Substitutions in a minibinder designed against a DUF2294 protein

The target is a DUF2294 family protein from Actinomycetota.

Target sequence: MSQLESQSSVVRSPLQAVADVVARHFKEQFGRGPQRCRAFFAGRDAIVVILDGTMSPAERRISDLGQGELVRSTRSALQRAVADEVLRSVEAVVGRPVLHAVDGLDVEHDVSTQLFVLAETGAASFSAAAPAG

Starting binder sequence: GKEEALAAAEYHFRRAFRGHAVTKKQAKKLEKKVLAVLSPKLAEIARIVFDGGPLTPDSLMRIIFLIKDQ

Predicted complex (target, then binder):
């Protein structure tokens, strides 16, 4: 069933909408967008967003001076400060309650992740669309 | 002092977080206050932050952390 749905997707999918809002919030807070931001379902009730290429020349320079922990800790603190706003934005574009958000950050490999745990779907609920493929 | 520099950085953070840009004049004034209270090592890091372009909520949070680590 879900495979046939991906063949007709010429319009924005819920996953693309999630990736767009996450990237927009990132740009607002960091002054630059990631090189790549993609969202995936993890089962029916979770969305994983992966952001690549987020390091700025200043952050790389600071890390080269041995202060990579400063980069990690300030990013983590800012992500916590905006967490509710990002969660609500994801909720709005997915159309399902978002119960929790979990952040991951690997400064060394320049990868950031956000996991959004959605409210469980009922037996009669619409499923969120799979990636359009 | 430190208290004044921290209060100024936090003020600009709150405004930037709400979408109000920090002007070049405001950034230069903040830079003077911040560099005056940091050790030479932390001041080097702060200069990199201030020279990295317009201040954003991220760069302002980083400045706040530098002041608190003093």
């Amino acid at each position: 069933m879900s495979q046939l749905e991906s063949q007709s997707s010429v319009v924005r999918s819920p996953l693309q909408a999630v990736a767009d809002v996450v990237a927009r919030h990132f740009k607002e807070q960091f002054g630059r967008g990631p090189q790549r931001c993609r969202a995936f379902f993890a089962g029916r009730d979770a969305i994983v967003v992966i952001l690549d290429g987020t390091m700025s020349p200043a952050e790389r320079r600071i890390s080269d001076l041995g202060q990579g922990e400063l980069v990690r800790s300030t990013r983590s603190a800012l992500q916590r400060a905006v967490a509710d706003e990002v969660l609500r934005s994801v909720e709005a574009v997915v159309g399902r309650p978002v119960l929790h958000a979990v952040d991951g950050l690997d400064v060394e490999h320049d990868v950031s992740t956000q996991l959004f745990v959605l409210a469980e779907t009922g037996a009669a609920s619409f499923s969120a669309a799979a990636p359009a493929g | 002092g430190k208290e004044e520099a921290l209060a100024a950085a936090e003020y600009h953070f709150r405004r930037a977080f709400r979408g109000h840009a920090v002007t070049k004049k405001q950034a230069k004034k903040l830079e003077k206050k911040v560099l005056a209270v940091l050790s030479p090592k932390l001041a080097e890091i702060a200069r990199i932050v201030f020279d990295g372009g317009p201040l954003t909520p991220d760069s302002l949070m980083r400045i706040i952390f530098l002041i608190k680590d003093q």

All structures and binding outcomes here are predicted by computer, and none is measured.

Trial 1 makes Glu44Ile in helix 3 of the binder, and predicted affinity falls. A charged side chain becomes a branched hydrocarbon, but neither version can be placed reliably on the target, so there are no contacts to explain the result. The starting design remains the baseline, the best design so far and the one on which each trial is built.

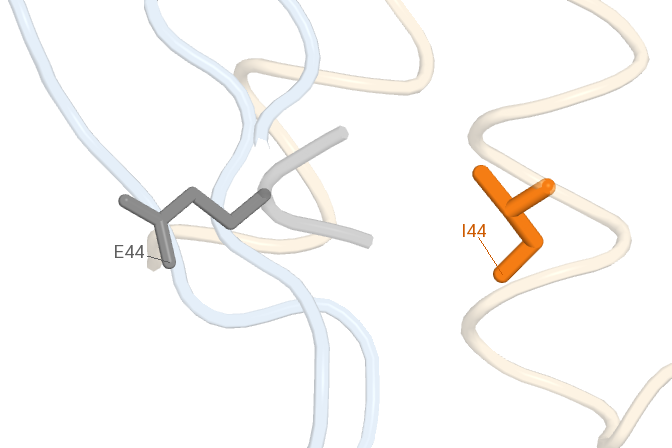
Glu44Ile, with the old binder overlaid on the new pose; close-ups show the old side chain in gray, the new in orange and target residues in blue, though none is near enough to appear here. Here and below, any dashes link polar atoms that lie close in one sampled model; the description keeps to bonds found in a majority of the models.

Trial 2, Phe17Tyr in helix 1, leaves predicted affinity about the same. The substitution adds a hydroxyl to the aromatic ring. The binder's position on the target stays uncertain, and the baseline keeps its phenylalanine.

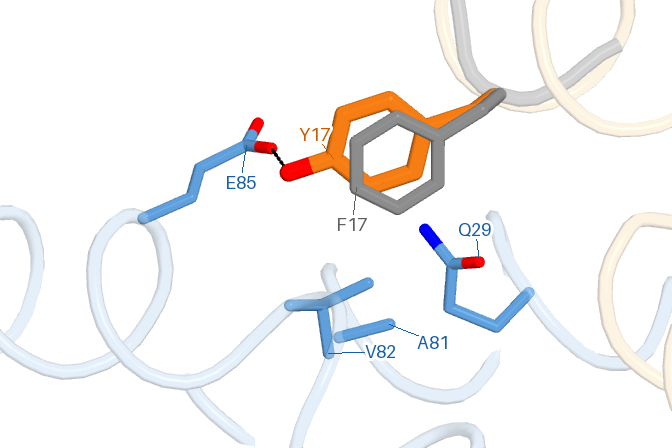
Phe17Tyr, with target Gln29, Ala81, Val82 and Glu85.

Trial 3, Phe17Ser/Arg62Trp, is expected to reduce affinity. It removes a ring from helix 1 and replaces a positive charge in helix 4 with a bulky indole. With two changes and no dependable model of the complex, the loss cannot be assigned to either, and both are dropped.

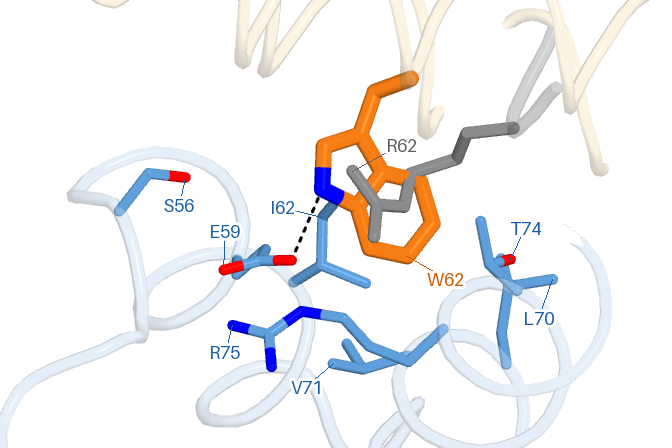
Arg62Trp among target residues including Glu59, Leu70, Thr74 and Arg75.

In trial 4, Ile48Val/Val49Ala gives a predicted loss. Two neighboring side chains in helix 3 become smaller, which could cost hydrophobic packing within the binder or against the target. The complex is too uncertain to tell, and the baseline stands.

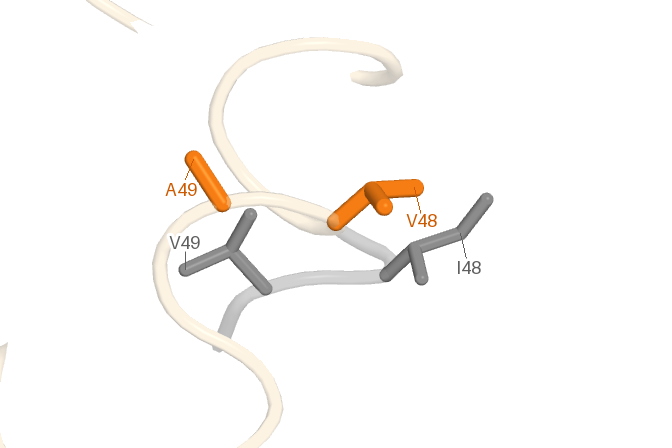
Ile48Val/Val49Ala, with the old binder overlaid on the new pose and no target residue near enough to draw.

Trial 5 introduces Ile45Tyr, also in helix 3, and predicted affinity falls. Tyrosine is larger and more polar than isoleucine, but the binder has no settled placement with either, so the cause is unclear. The substitution is not kept.

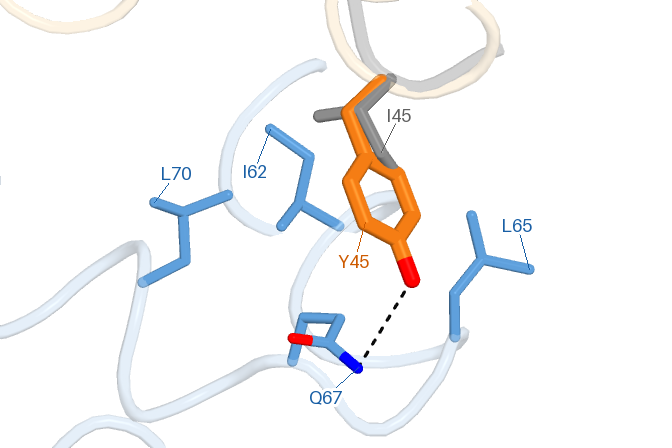
Ile45Tyr, with target Ile62, Leu65, Gln67 and Leu70.

Trial 6, Ile45Leu/Asp58Asn, is expected to enhance affinity greatly. The binder now takes up a well-defined position on the target. Its Leu45 rests against target Gln67. Its Asn58, in helix 4, forms a backbone-to-backbone hydrogen bond with target Gln29, touches target Phe30 and Leu78, and hydrogen bonds to target Glu59.

An aspartate in that spot would put a negative charge beside the target's glutamate, whereas asparagine is similar in size, neutral and able to donate a hydrogen bond. Leucine, for its part, generally suits a helix better than isoleucine does. Either effect could contribute, and this trial does not separate them. Both substitutions enter the baseline.

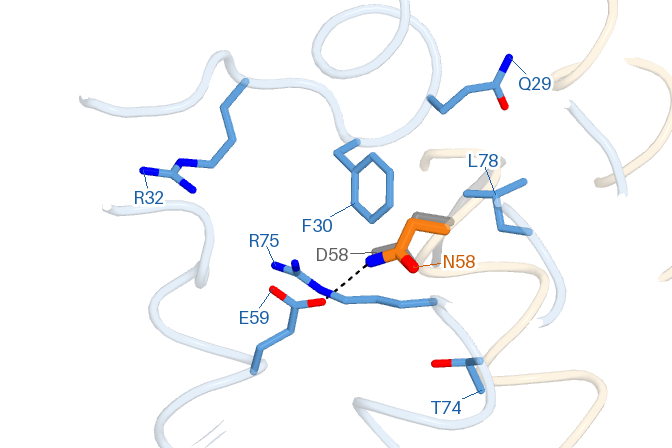
Asp58Asn among target residues including Gln29, Phe30, Glu59 and Leu78.

With Ile48Trp in trial 7, predicted affinity falls sharply. In the baseline, binder Ile48 nestles against target Ala58, Arg61 and Ile62. With tryptophan there, the binder can no longer be placed with confidence, which suggests that the indole is too large for this patch of helix. Isoleucine stays.

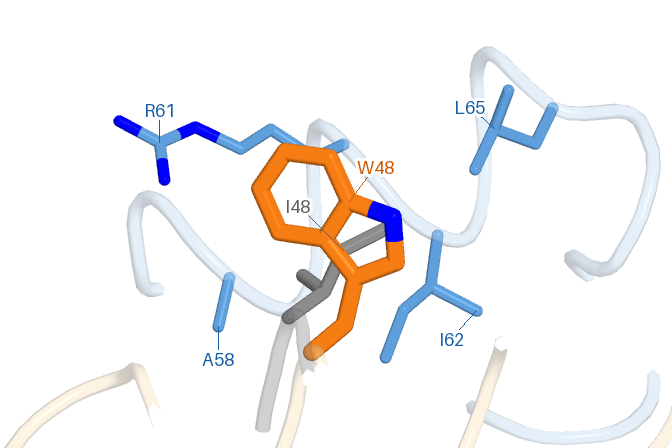
Ile48Trp, with target Ala58, Arg61, Ile62 and Leu65.

Trial 8 tests Phe17Trp, and the result is a large predicted loss. Binder Phe17 lies against target Gln29, Leu78, Ala81 and Val82, and tryptophan keeps all of these while also reaching target Glu85. The contacts alone do not explain the loss. The larger ring system may fit with some strain, since touching more of a target need not mean fitting it better. The baseline is unchanged.

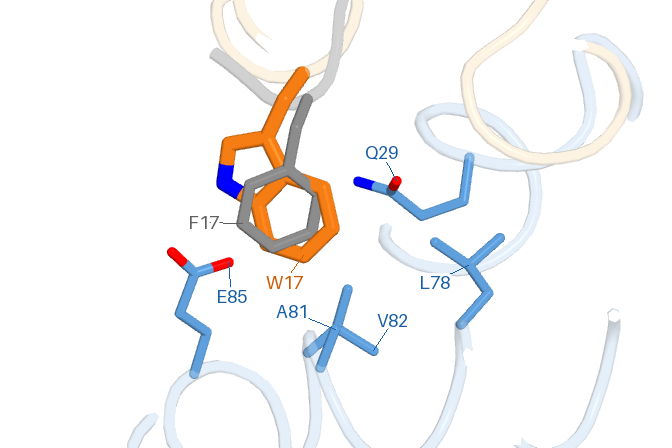
Phe17Trp, with target Gln29, Leu78, Ala81, Val82 and Glu85.

Trial 9, Phe13Leu in helix 1, is expected to reduce affinity greatly. Binder Phe13 makes a hydrophobic contact with target Leu78, and the leucine variant has no reliable bound arrangement. Both side chains are nonpolar, so the reach or flat face of the ring is probably what matters. Phe13 is retained.

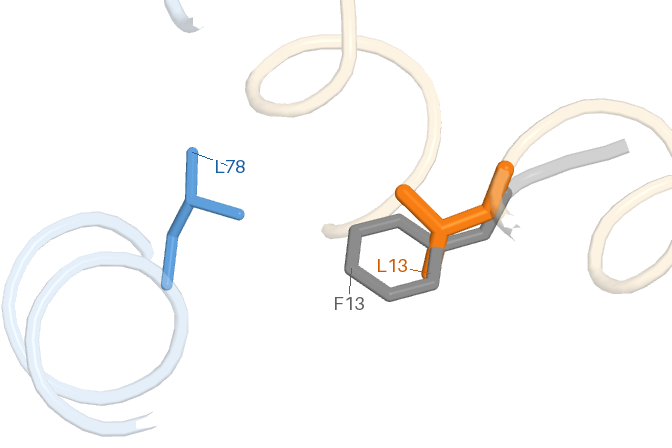
Phe13Leu beside target Leu78.

In trial 10, Leu66Asp in helix 4 brings a steep fall in predicted affinity. Binder Leu66 meets target Leu70, one hydrocarbon side chain against another, and with aspartate the placement of the binder becomes uncertain. A carboxylate is costly to withdraw from water, and a leucine offers it nothing in return, which is a likely reason for the loss. The substitution is discarded.

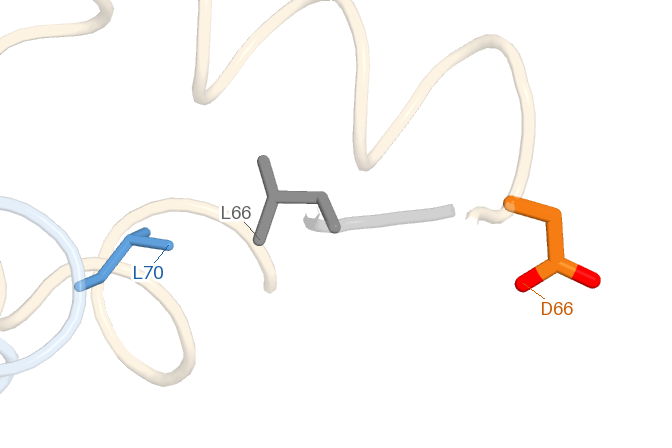
Leu66Asp beside target Leu70, with the variant overlaid on the earlier design's pose.

Trial 11 combines Asn58Val/Arg62Leu, for a large predicted loss. Binder Val58 keeps the backbone hydrogen bond to target Gln29 and the contact with Phe30, but loses target Leu78 and the hydrogen bond to Glu59. Binder Arg62 lies along target Glu59, Leu70 and Thr74, forming a salt bridge with Glu59 and a hydrogen bond with Thr74, although its charge sits close to that of target Arg75. Leucine keeps only the packing against Leu70 and Thr74.

Elsewhere, binder Phe65 gains target Leu70, while binder Phe17 and Met61 lose target Ala81 and Ala77, respectively. Taking both polar partners away from target Glu59 at once is a plausible cause of the loss, though neither substitution is isolated here. Neither is kept.

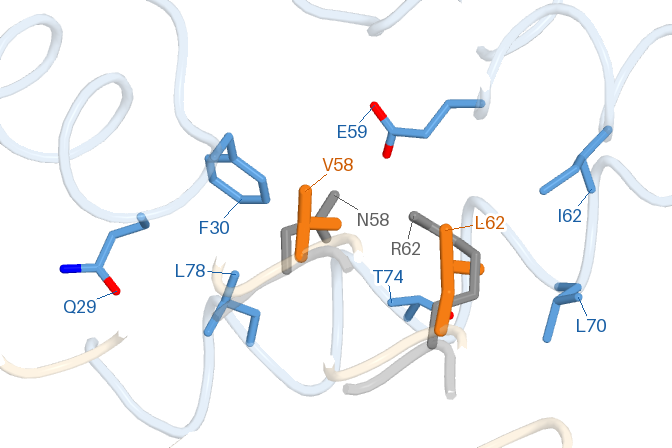
Asn58Val/Arg62Leu among target residues including Gln29, Phe30, Glu59, Leu70 and Thr74.

Trial 12 makes Met61Tyr/Phe65Leu in helix 4, and predicted affinity falls a long way. In the baseline, both binder residues cover target Thr74 and Ala77, and Phe65 also reaches target Ser73. The variant has no trustworthy position on the target. A rigid tyrosine may fit poorly where a flexible methionine lies against the target helix, but this pair alone cannot show which change is responsible. The baseline holds.

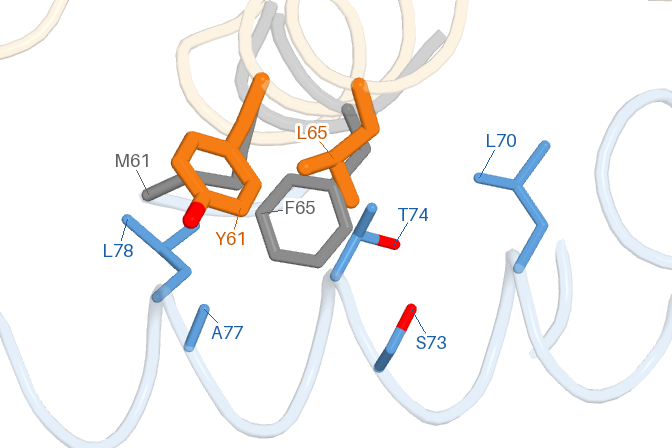
Met61Tyr/Phe65Leu, with target Leu70, Ser73, Thr74, Ala77 and Leu78.

In trial 13, Arg62Thr is expected to enhance affinity. Threonine touches only target Leu70, giving up the arginine's salt bridge to target Glu59 and its hydrogen bond to target Thr74. It also removes the positive charge near target Arg75, and that relief may outweigh the lost bonds. Leucine removes the same charge in trial 11, but there binder Asn58 is lost too, which hints that the asparagine matters. Thr62 joins the baseline.

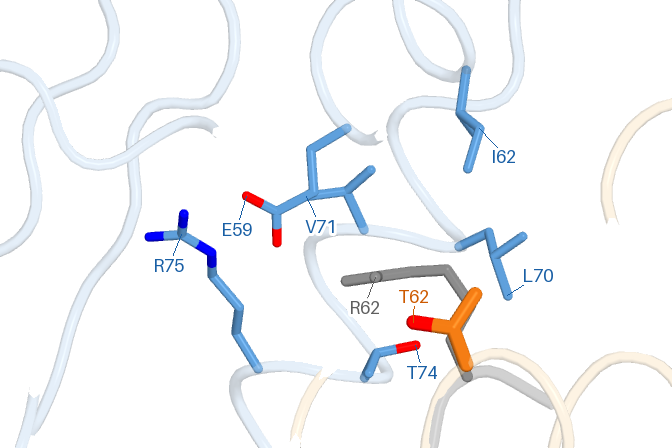
Arg62Thr among target residues including Glu59, Leu70, Thr74 and Arg75.

Trial 14, Phe17Arg, makes little difference to predicted affinity. In this baseline, binder Phe17 contacts target Gln29, Ala81 and Val82. Arginine keeps only Val82 and adds a salt bridge to target Glu85, while binder Phe65 loses touch with target Thr74. The new charge pair seems roughly to pay for the lost packing, and the substitution is not adopted.

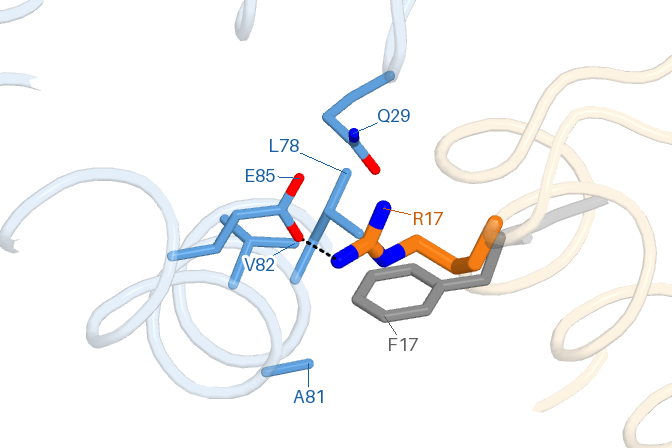
Phe17Arg, with target Gln29, Leu78, Ala81, Val82 and Glu85.

Trial 15 puts Ile48Trp into the baseline that now carries Thr62, and the predicted loss is large. This time the complex is defined well enough to inspect. Where isoleucine meets target Ala58, Arg61 and Ile62, tryptophan meets only Arg61, and binder Asn58 also loses its contact with target Leu78. Together with trial 7, this suggests that the bulky ring cannot settle into the site and disturbs the fit further away. Ile48 remains.

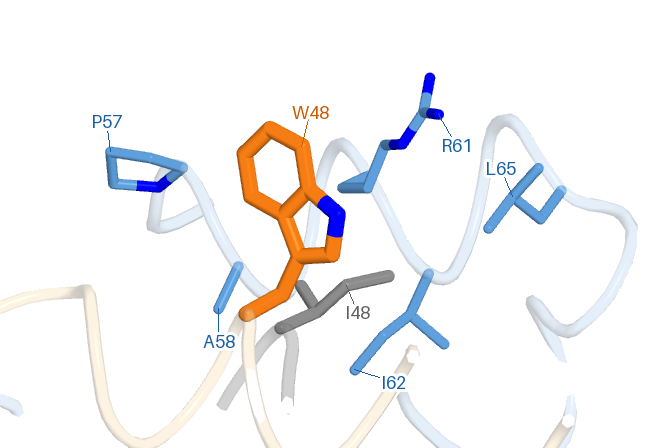
Ile48Trp, with target Pro57, Ala58, Arg61, Ile62 and Leu65.

With Leu45Ala in trial 16, predicted affinity falls steeply. Binder Leu45 leans on target Gln67, whereas alanine only grazes target Ile62 and Leu65. Binder Glu44 picks up a contact with target Leu65, apparently without making up the difference. A methyl group seems too short to fill this part of the interface, and leucine is kept.

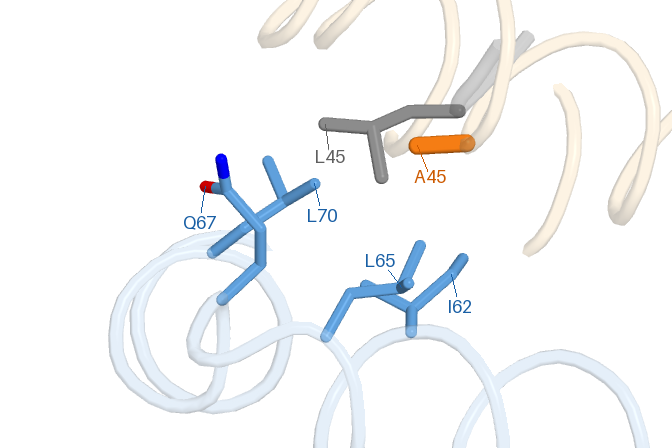
Leu45Ala, with target Ile62, Leu65, Gln67 and Leu70.

Trial 17 pairs Phe17Met/Phe65Leu, and predicted affinity rises. Binder Met17 keeps target Val82 but lets go of Gln29 and Ala81. Binder Leu65 keeps target Ser73 and Thr74 but lets go of Leu70 and Ala77. These lost contacts do not explain a gain, although slimmer side chains may let the helices sit together more comfortably. Neither substitution can be credited alone, and both pass into the baseline. Since leucine is acceptable at binder position 65 here, Met61Tyr becomes the likelier cause of the loss in trial 12, though the surrounding sequence differs.

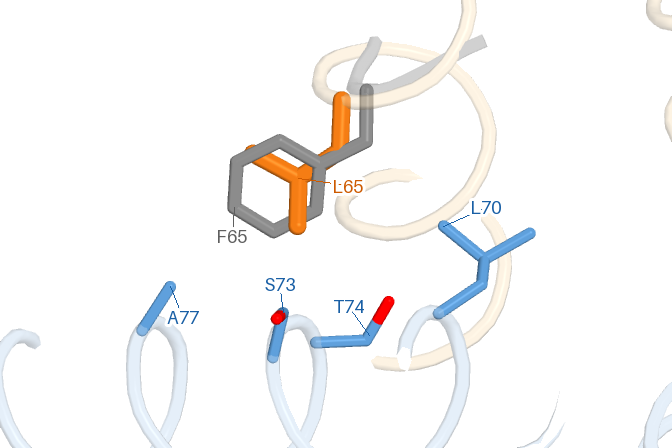
Phe65Leu, with target Leu70, Ser73, Thr74 and Ala77.

In trial 18, Met17Val/Thr56His leaves predicted affinity essentially level. Valine touches target Val82 just as methionine does. In the binder loop before helix 4, histidine preserves the threonine's contact with target Phe30 and adds target Gly31. The largely unchanged contacts fit the outcome, although opposing effects could also cancel. The baseline keeps Met17 and Thr56.

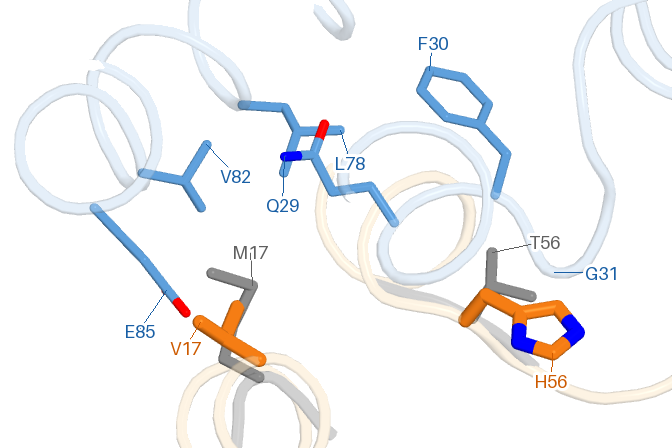
Met17Val/Thr56His among target residues including Phe30, Gly31 and Val82.

Trial 19, Pro57Thr/Leu65Tyr, is expected to reduce affinity greatly. Binder Pro57, at the start of helix 4, sits against target Gln29, and threonine replaces that packing with hydrogen bonding to the Gln29 backbone. Binder Tyr65 keeps target Ser73 but trades Thr74 for Ala77. Proline may help shape the start of the helix, or the tyrosine hydroxyl may be hard to accommodate where phenylalanine and leucine both fit. The trial cannot distinguish these ideas, and neither substitution is kept.

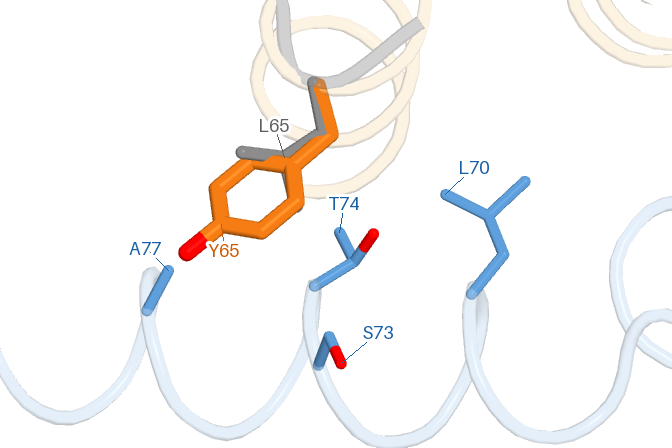
Leu65Tyr, with target Leu70, Ser73, Thr74 and Ala77.

The best design overall is the one from trial 17, which differs from the start by Phe17Met/Ile45Leu/Asp58Asn/Arg62Thr/Phe65Leu. Its predicted affinity is far higher than that of the starting design, and its interface is modelled with confidence.

Final binder sequence: GKEEALAAAEYHFRRAMRGHAVTKKQAKKLEKKVLAVLSPKLAELARIVFDGGPLTPNSLMTIILLIKDQ

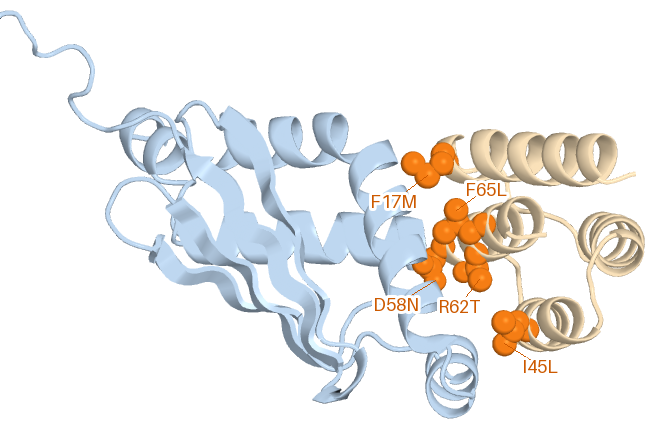
The whole final complex, with the target in pale blue, the binder in pale orange and the side chains that differ from the start as orange spheres.

Against this target, the predictions favor a mostly nonpolar binding face with a well-placed neutral polar residue. Binder helix 4 carries much of the interface. At its start, Thr56, Pro57 and Asn58 gather around target Gln29 and Phe30, with Asn58 making a backbone hydrogen bond. Asparagine is favored there over aspartate or valine, although each comparison includes a second substitution. Further along, binder Met61 covers target Thr74, Ala77 and Leu78, binder Leu65 meets target Ser73 and Thr74, and binder Thr62 and Leu66 share target Leu70. Medium-sized hydrophobic side chains suit binder positions 61, 65 and 66, and a small, uncharged threonine is preferred to arginine at 62, even at the price of a salt bridge.

In helix 3, the predictions favor aliphatic side chains of moderate size, with binder Leu45 against target Ile62 and Gln67, and binder Ile48 against target Ala58, Arg61 and Ile62. In helix 1, they favor the aromatic Phe13 against target Leu78 and Ala81. Binder position 17, beside target Val82, is more permissive and accepts phenylalanine, arginine, methionine or valine in the settings tried.

The binder changes that the predictions most clearly disfavor are tryptophan at 17 or 48, shrinking Phe13 to leucine or Leu45 to alanine, and aspartate at 66. Valine at 58, threonine at 57 and tyrosine at 61 or 65 also call for caution, but each appears only as half of a pair with a large predicted loss.